Client: Which surface of the target does this binder cover?

Consultant: A mostly helical face of an IS1 family transposase from Bacteroidota, where hydrophobic side chains lie among charged ones, along with neighbouring loops. The structures and binding effects discussed here are all computed, not measured in a laboratory.

Client: Here is the target: MKSVDSVKNCSLCNGKVVKYGFSKAKKQRFKCKNCSKTQVQNYQYSAYLKETNAKIIVFVKEGLGIRSISRILKISTNTLLKRIIKISNCIVEPELENQKTYEVDELCTFVNQKNKRIWVVYAFERESKKIVSFNVGSRSNLTLKPVIKRLLNVNPLAIFTDKLKNYRSMITKKLHKTNRFGTNHIERFNLTLRTHIKRLNRKTICFSKSEVFLVAILRIYFWTTLPFFY

And the starting nanobody, numbered sequentially rather than by an antibody scheme: QVQLQESGGGLVQPGGSLRLSCAASGYTSDLYMDNWVRQAPGEGREWVSGIFNGDGSIYYADSVKGRFTIARDNVKNTLYLLMDSLKSDDTAVYYCARYDPTSDGGHLRSYWGQGTQVTVSS

Predicted complex (target, then binder):
């Protein structure tokens, strides 16, 4: 059956599109209201991009390494990295709710060289069992503060962390909990996350772009509607 | 509302074979990927195999390529995983999952079954 030459949704993020002038070949152009990508009315080309991006999203969420995804999909590593960044820009961050309990933890990973450590700080909301905030950077207050401040702004019931001294300066004693098992959920999540990040970072990332790529991967990884089984 | 139900798990000896089934029901979009995902005790989740409804493409993890076969019966709306030459490290809970990237607002929808236990031991 022949395809209908109509653009219904954004080829990158599946968001709504609106008409946006015409191409040089006088074909109707469309602009995504969510990610601002423009596209031309060409169903076969649009369908190919949508399917490939859907496969990329699935494989990222399942923790496949970049080389594996590139081999499976038969696209260059460079093309794959560019698409991952574009897809991540279309991911909508979760909204935080008032009066919830959170766990915050860090994990250390490496970019392509042993001397270049990157820290991921992230917050887990216990009731929804979702990651609601994260930041990437050095092991410092600059990386921790944005995560903690976002939690504090929504009247949390409690914030569980380890005993790292930095947290004591950021979280009032009334809200701050450091008991032995207070971060058990996030620790189980860390096991899977470490494994998946290790696969993703292996020998594939330009050193100067490793943090940007890691942030893009984490946005895709954290902010889907998958149930949390761990 | 997509509903997924796995069956066919059990105890099998090394070198043996097993067939998993996943019955799907409910409405879905035009574009999705059906997958098998497994989780061994004390391990994180590991993707096993997938089949894409658009172009019919089939994909396998390196750890199972050549031993496992994914198939889908569109009439029965059932996903299969045929597992041959089973090893002890294939022991896990196996889940079927459908990823539907056509959700509004840029969010992905996923649907998961409850899982079926596969144990490979002598």
């Amino acid at each position: 059956m022949k395809s209908v030459d109509s653009v219904k949704n954004c080829s990158l993020c599946n968001g709504k599109v609106v008409k946006y002038g015409f191409s040089k070949a006088k074909k109707q152009r469309f602009k995504c209201k969510n990610c601002s990508k423009t596209q031309v009315q060409n169903y076969q080309y649009s369908a190919y991009l949508k399917e490939t991006n859907a496969k990329i999203i699935v494989f990222v969420k399942e923790g496949l390494g970049i080389r594996s995804i590139s081999r499976i999909l038969k696209i260059s590593t460079n093309t794959l990295l560019k698409r991952i960044i574009k897809i991540s820009n279309c991911i909508v961050e979760p909204e935080l709710e008032n009066q919830k309990t959170y766990e915050v933890d860090e994990l250390c990973t490496f970019v392509n060289q042993k001397n270049k450590r990157i820290w991921v700080v992230y917050a887990f909301e216990r009731e929804s069992k979702k990651i609601v905030s994260f930041n990437v950077g050095s092991r410092s207050n600059l990386t921790l503060k944005p995560v903690i401040k976002r939690l504090l702004n929504v009247n949390p019931l409690a914030i569980f962390t380890d005993k790292l001294k930095n947290y004591r300066s950021m979280i009032t004693k009334k809200l701050h909990k450091t008991n032995r098992f207070g971060t058990n959920h996030i620790e189980r999540f860390n096991l899977t996350l470490r494994t998946h990040i290790k696969r993703l970072n292996r020998k594939t990332i330009c050193f100067s772009k490793s943090e940007v790529f890691l942030v893009a991967i984490l946005r895709i990884y954290f902010w889907t509607t998958l149930p949390f089984f761990y | 509302q997509v509903q997924l139900q796995e069956s066919g798990g059990g105890l099998v000896q090394p070198g043996g074979s097993l067939r998993l089934s996943c019955a799907a029901s409910g409405y879905t979009s035009d574009l999705y990927m059906d997958n098998w995902v497994r989780q061994a005790p004390g391990e994180g989740r590991e993707w096993v195999s997938g089949i894409f409804n658009g172009d019919g493409s089939i994909y396998y993890a390196d750890s199972v390529k050549g031993r496992f076969t994914i198939a889908r019966d569109n009439v029965k709306n059932t996903l299969y995983l045929l597992m041959d030459s089973l090893k002890s490290d294939d022991t896990a809970v196996y889940y079927c999952a459908r990823y539907d990237p056509t959700s509004d607002g840029g969010h992905l929808r996923s649907y998961w079954g409850q899982g079926t236990q596969v144990t490979v031991s002598s």

The first variant changes Gly54 to Asp in CDR2 and Tyr99 to Trp in CDR3. Gly54 grazes target Glu51, while Tyr99 rests against target Val58 and Glu62 and hydrogen-bonds to the latter. Is binding up, down or flat?

Consultant: Down, as predicted, so the start remains the incumbent. No reliable pose emerges. Aspartate may repel target Glu51, or tryptophan may fit poorly where tyrosine sits.

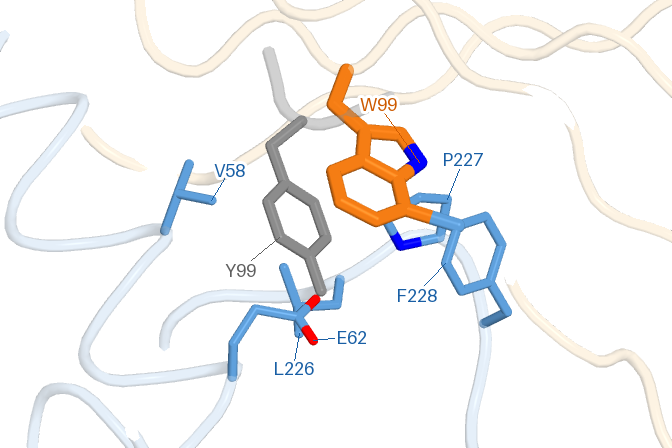
Tyr99 to Trp, with the old side chain gray, the new one orange, and target residues, including Val58 and Glu62, blue. Each close-up shows one of several predicted models, with close polar atoms joined by dashes; the text follows the consensus of the predictions, so the two can differ.

Client: Next come Tyr59 to Glu in CDR2 and Ser103 to Gln in CDR3. Tyr59 hydrogen-bonds to target Lys55 and lies against it, Phe59 and Ile72; Ser103 has no stable partner. Your best estimate: does this strengthen, weaken or preserve binding?

Consultant: Weakens it, by this estimate. The pose is too uncertain to read, but glutamate plausibly suits that hydrophobic patch less than an aromatic ring does.

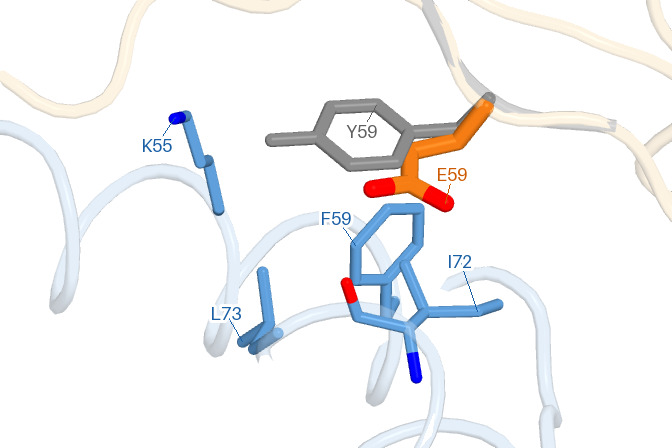
Tyr59 to Glu, overlaid on the earlier pose beside target Lys55, Phe59, Ile72 and Leu73.

Client: In CDR3, take Thr102 to Tyr and His107 to Val. The threonine only brushes target Asn14, and the histidine target Trp223 and Thr225. An improvement or a regression?

Consultant: A large predicted improvement, and the new incumbent. The pose shifts, and Tyr102 settles against target Cys13, Asn14, Lys50 and Ala54. It hydrogen-bonds to the backbone of the last two, and through its own backbone to Asn14. Binder Val107 meets target Thr225, and binder Met33 gains target Lys55. The tyrosine's greater reach probably helps, though neither mutation is isolated.

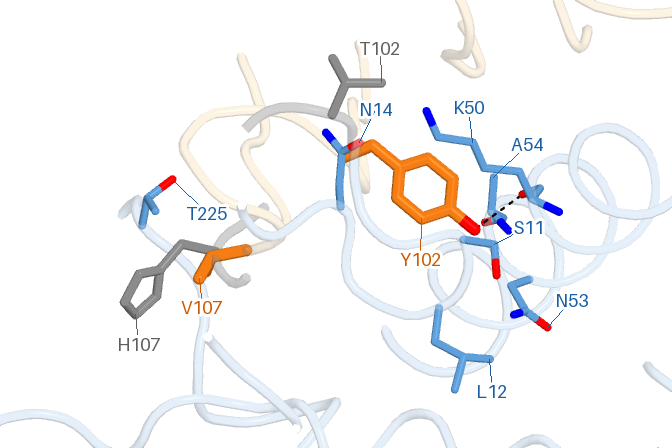
Thr102 to Tyr and His107 to Val, with target Asn14, Lys50, Ala54 and Thr225.

Client: On that design, what about Tyr99 to Phe and Ser103 to Asp? Tyr99 still bonds to target Glu62, and Ser103 now skims target Asn14. Up, down or flat?

Consultant: Down, in the prediction. Phe99 still touches target Val58 and Glu62 but lacks the hydroxyl for the hydrogen bond, and Asp103 finds no lasting contact. The missing bond is a likely cost, although the aspartate may contribute.

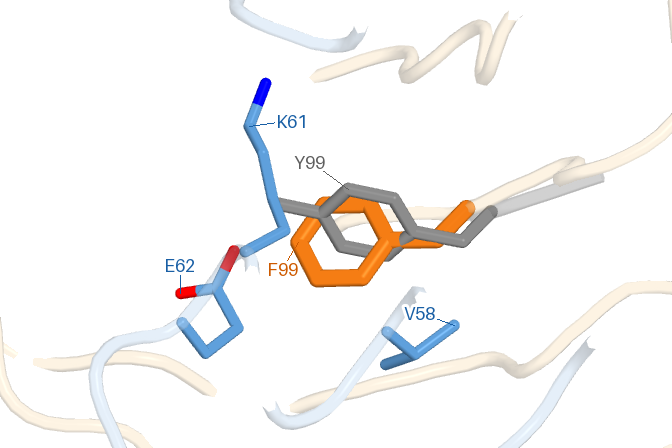
Tyr99 to Phe beside target Val58, Lys61 and Glu62.

Client: Consider Gly105 to Ser and Tyr111 to Trp, both in CDR3. Gly105 just reaches target Asn34, and Tyr111 has no regular contact. Would you estimate that these strengthen, weaken or preserve binding?

Consultant: They preserve it, by this estimate, and the incumbent stays. Neither new side chain engages the target consistently, which may be why little changes.

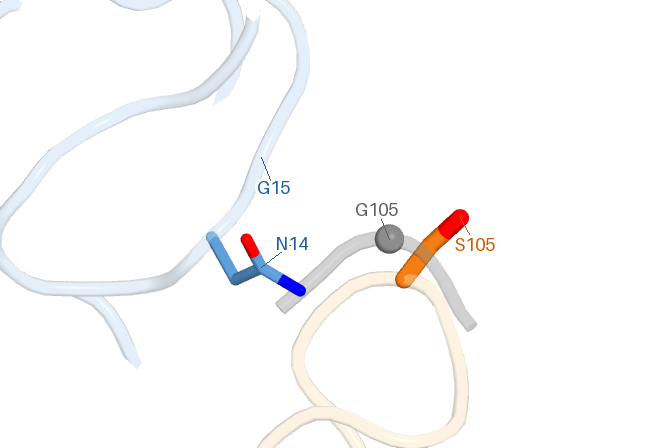
Gly105 to Ser, with target Asn14 and Gly15.

Client: Then Tyr99 to Met and Tyr102 to Asp, replacing one ring on target Val58 and Glu62 and another around target Asn14, Lys50 and Ala54. Improvement or regression?

Consultant: A computed regression. Met99 keeps both neighbours without the hydrogen bond, while Asp102 loses the tyrosine's contacts altogether. Either loss could account for it.

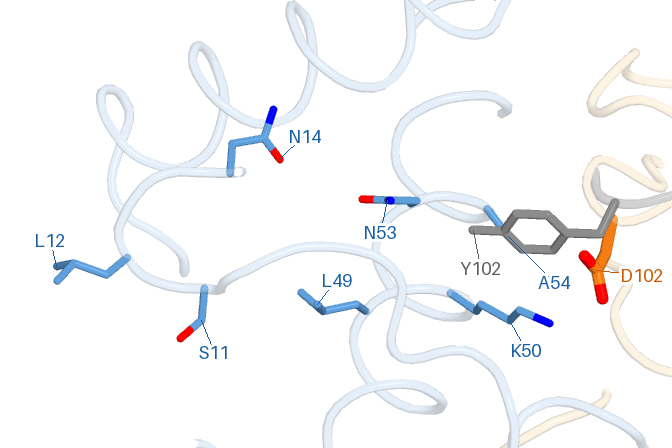
Tyr102 to Asp near target Asn14, Lys50 and Ala54.

Client: Now Gly106 to Ile in CDR3, with Val107 back to His. Gly106 lightly touches target Cys13, Asn14 and Gly15; Val107 sits on target Thr225. Binding up, down or flat?

Consultant: Predicted up, so both carry forward. Ile106 reaches target Ile87 and Cys90, while His107 lies against target Thr224 and bonds to the backbone of target Trp223. Binder Tyr102 and Leu108 gain contacts with target Leu226, though some others go, including Tyr102's bond to target Lys50. I infer that covering a hydrophobic patch with isoleucine pays, but the histidine may share the credit.

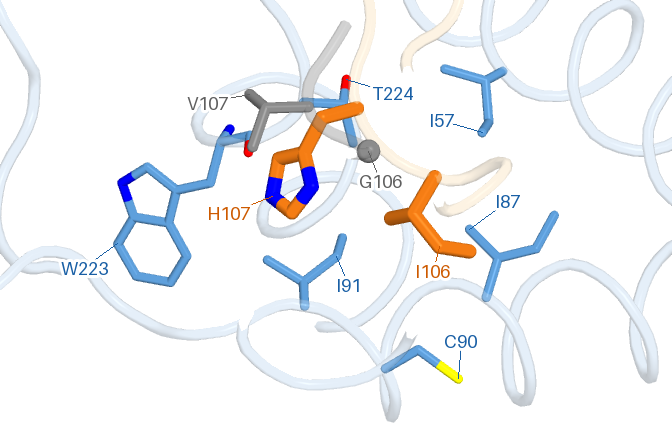
Gly106 to Ile and Val107 to His, with the old binder overlaid on the new pose, near target Ile87, Cys90, Trp223 and Thr224.

Client: What of Gly105 to Gln and Leu108 to Glu, also in CDR3? Gly105 now grazes target Lys50, Asn53 and Ile57. Leu108 leans on target Ile57 and makes backbone-to-backbone hydrogen bonds with target Thr224 and Leu226. Is binding strengthened, weakened or preserved?

Consultant: Weakened, by this estimate. The pose moves, Gln105 has no steady partner, and Glu108 merely brushes target Thr224 and Thr225. Binder Tyr99 loses its bond to target Glu62, and binder Ile106 leaves target Ile87. A charge at a hydrophobic site may unseat the loop and its backbone pairing.

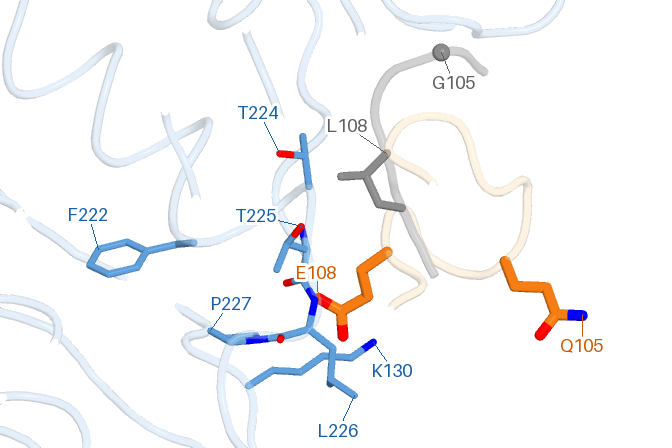
Leu108 to Glu and Gly105 to Gln, with the old binder overlaid on the new pose, near target Thr224, Thr225 and Leu226.

Client: Another variant pairs Leu31 to Val in CDR1 with Tyr99 to Ile. Leu31 contacts target Glu51; Tyr99 touches target Val58 and bonds to Glu62. An improvement on the incumbent, or a regression?

Consultant: A large predicted regression. Without a dependable pose, contacts cannot explain it. Both replacements are shorter and branch near the backbone, so they may fail to reach their partners.

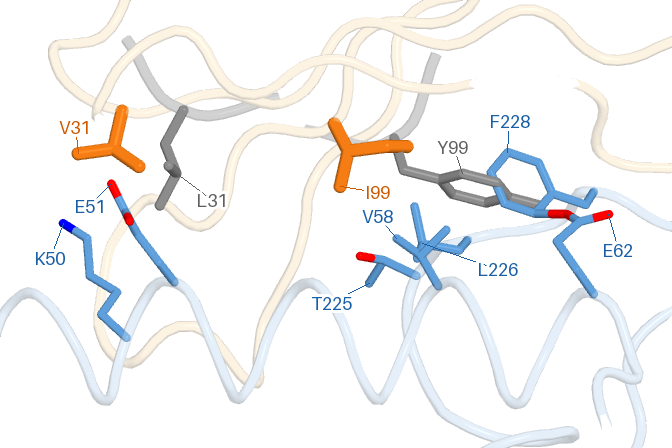
Tyr99 to Ile and Leu31 to Val, with target Glu51, Val58 and Glu62.

Client: Take Phe52 to Trp in CDR2 and Ser103 to Pro. Phe52 lies on target Glu51 and Lys55, and Ser103's backbone bonds to target Lys50. Up, down or flat?

Consultant: Up, as modelled, making this the incumbent. Trp52 adds target Ala54, and Pro103 keeps the backbone bond. Binder Met33 and Trp47 gain target Lys55 and Ile72 respectively, while binder Ser57 loses its bond to Lys55 and binder Arg45 leaves target Tyr230. The broader ring may cover the helix better, and proline may stiffen CDR3.

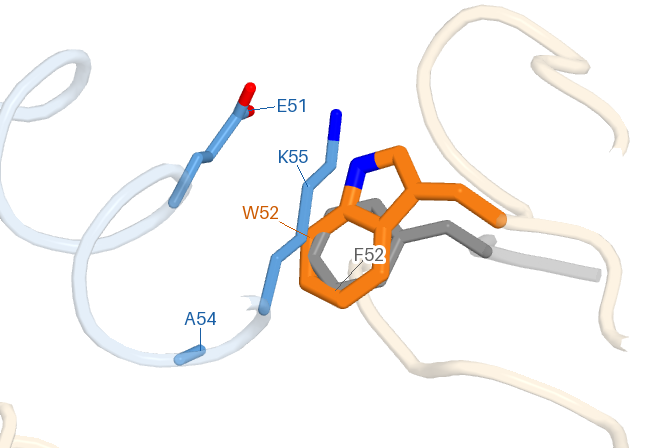
Phe52 to Trp against target Glu51, Ala54 and Lys55.

Client: How about Tyr99 to Glu and Leu108 to Trp? Tyr99 holds target Val58 and Glu62, and Leu108's side chain meets target Ile57 and Val58. Does your estimate say this strengthens, weakens or preserves binding?

Consultant: Weakens, by this estimate. Trp108 retains the backbone bonds and adds target Ala54. Glu99 forms a salt bridge with target Lys61 but sits close to target Glu62, and binder Leu31, Met33 and Pro101 lose contacts. Charge repulsion or the bulkier ring may outweigh the gains.

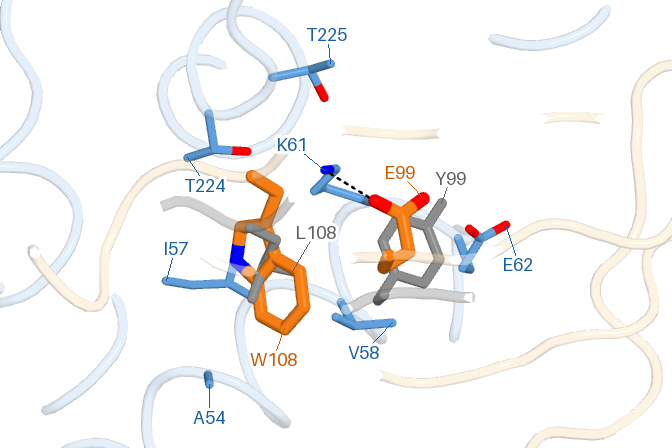
Leu108 to Trp and Tyr99 to Glu, with target Ala54, Ile57, Val58, Lys61 and Glu62.

Client: Next, Tyr59 to Leu and Tyr102 to Phe. Tyr59 bonds to target Lys55 and touches target Phe59, Ile72 and Leu73; Tyr102 by now only skims target Leu226. Improvement or regression?

Consultant: A large regression, in the prediction. Leu59 keeps target Phe59 and Ile72 but loses Leu73 and the Lys55 bond, and Phe102 has no stable contact. Binder Met33 and Ile106 also lose contacts. The visible losses point toward binder position 59, without excluding 102.

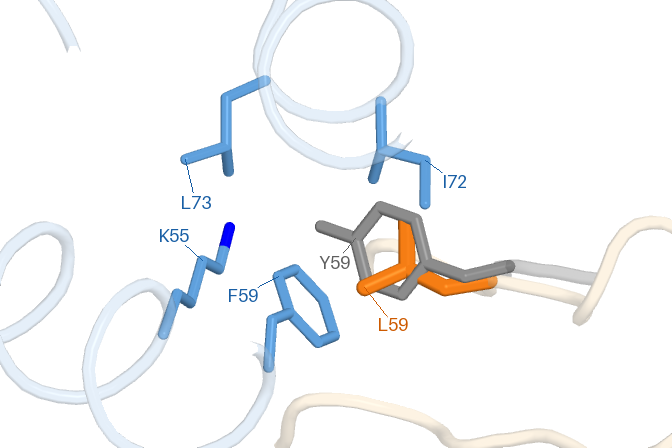
Tyr59 to Leu beside target Lys55, Phe59, Ile72 and Leu73.

Client: In CDR3, consider Pro103 to Gly and Asp104 to Gly. The proline's backbone bonds to target Lys50, and the aspartate rests on target Ser11. Is binding up, down or flat?

Consultant: Predicted sharply down. Neither glycine holds the target, and the pose shifts. Binder Tyr102 regains target Cys13 and Asn14, but binder Ile106 leaves target Ile87 and Cys90, and binder His107 leaves target Thr224. Adjacent glycines probably make the loop too flexible to position those residues.

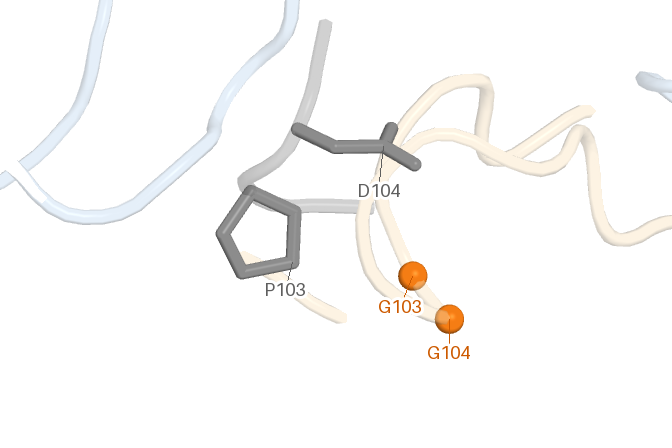
Pro103 to Gly and Asp104 to Gly, with the old binder overlaid on the new pose and no target residue close enough to draw.

Client: And Asp55 to Thr in CDR2, with His107 to Asp? Asp55 forms a salt bridge with target Lys55, and His107 touches target Thr224. Your best estimate: stronger, weaker or preserved?

Consultant: Much weaker, by this estimate. Thr55 hydrogen-bonds to target Glu51, and Asp107 to target Thr225. However, the salt bridge goes, as do contacts from binder Met33, Arg45 and Trp47. The new hydrogen bonds apparently fail to repay those losses.

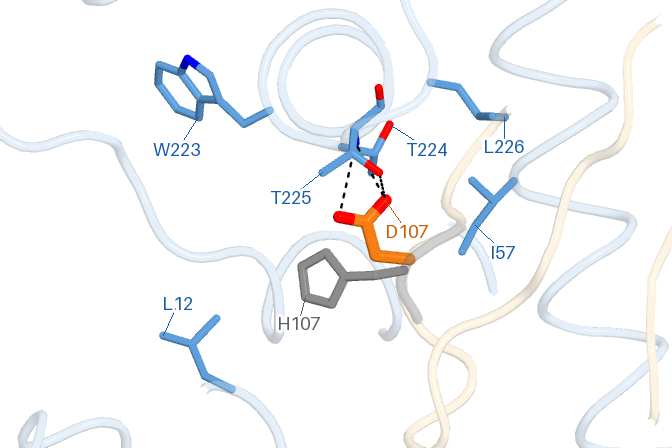
His107 to Asp near target Trp223, Thr224, Thr225 and Leu226.

Client: Which design comes out best overall?

Consultant: The one carrying Phe52 to Trp, Thr102 to Tyr, Ser103 to Pro and Gly106 to Ile. It is predicted to bind far better than the start, with moderate confidence in its modelled interface.

Its sequence is: QVQLQESGGGLVQPGGSLRLSCAASGYTSDLYMDNWVRQAPGEGREWVSGIWNGDGSIYYADSVKGRFTIARDNVKNTLYLLMDSLKSDDTAVYYCARYDPYPDGIHLRSYWGQGTQVTVSS

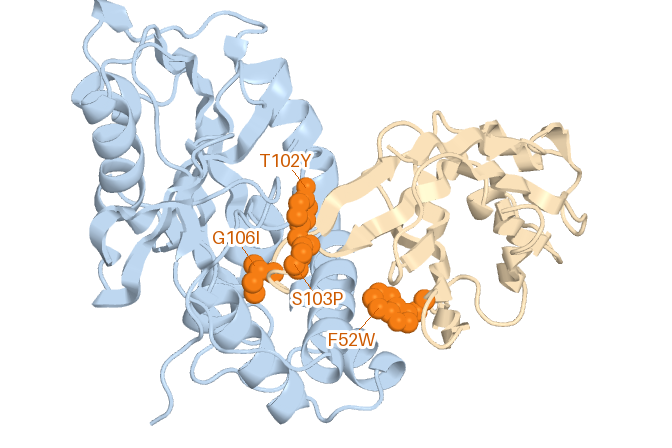
The whole final complex, with the target pale blue, the binder pale orange and side chains that differ from the start as orange spheres.

Client: So what does this target want from a binder?

Consultant: The predictions favor aromatic rings along the helical face: binder Trp52 over target Ala54 and Lys55, and tyrosines at binder 59 and 99, which combine packing with hydrogen bonds to target Lys55 and Glu62. Binder Asp55 complements that lysine. In the framework, Trp47 covers target Phe59 and Leu64, and Asp62 pairs with target Arg71.

In CDR3, they favor hydrophobic Ile106 against target Ile87 and Cys90, and Leu108 against target Ile57, its backbone paired with target Thr224 and Leu226. Pro103, His107 and Tyr102 belong to the preferred loop, though the tyrosine's contacts vary between designs.

Because mutations come in pairs, individual roles remain inferences. Still, the predictions argue against replacing Tyr59 or Tyr99, putting acidic side chains on hydrophobic patches or beside target glutamates, and loosening CDR3 with consecutive glycines.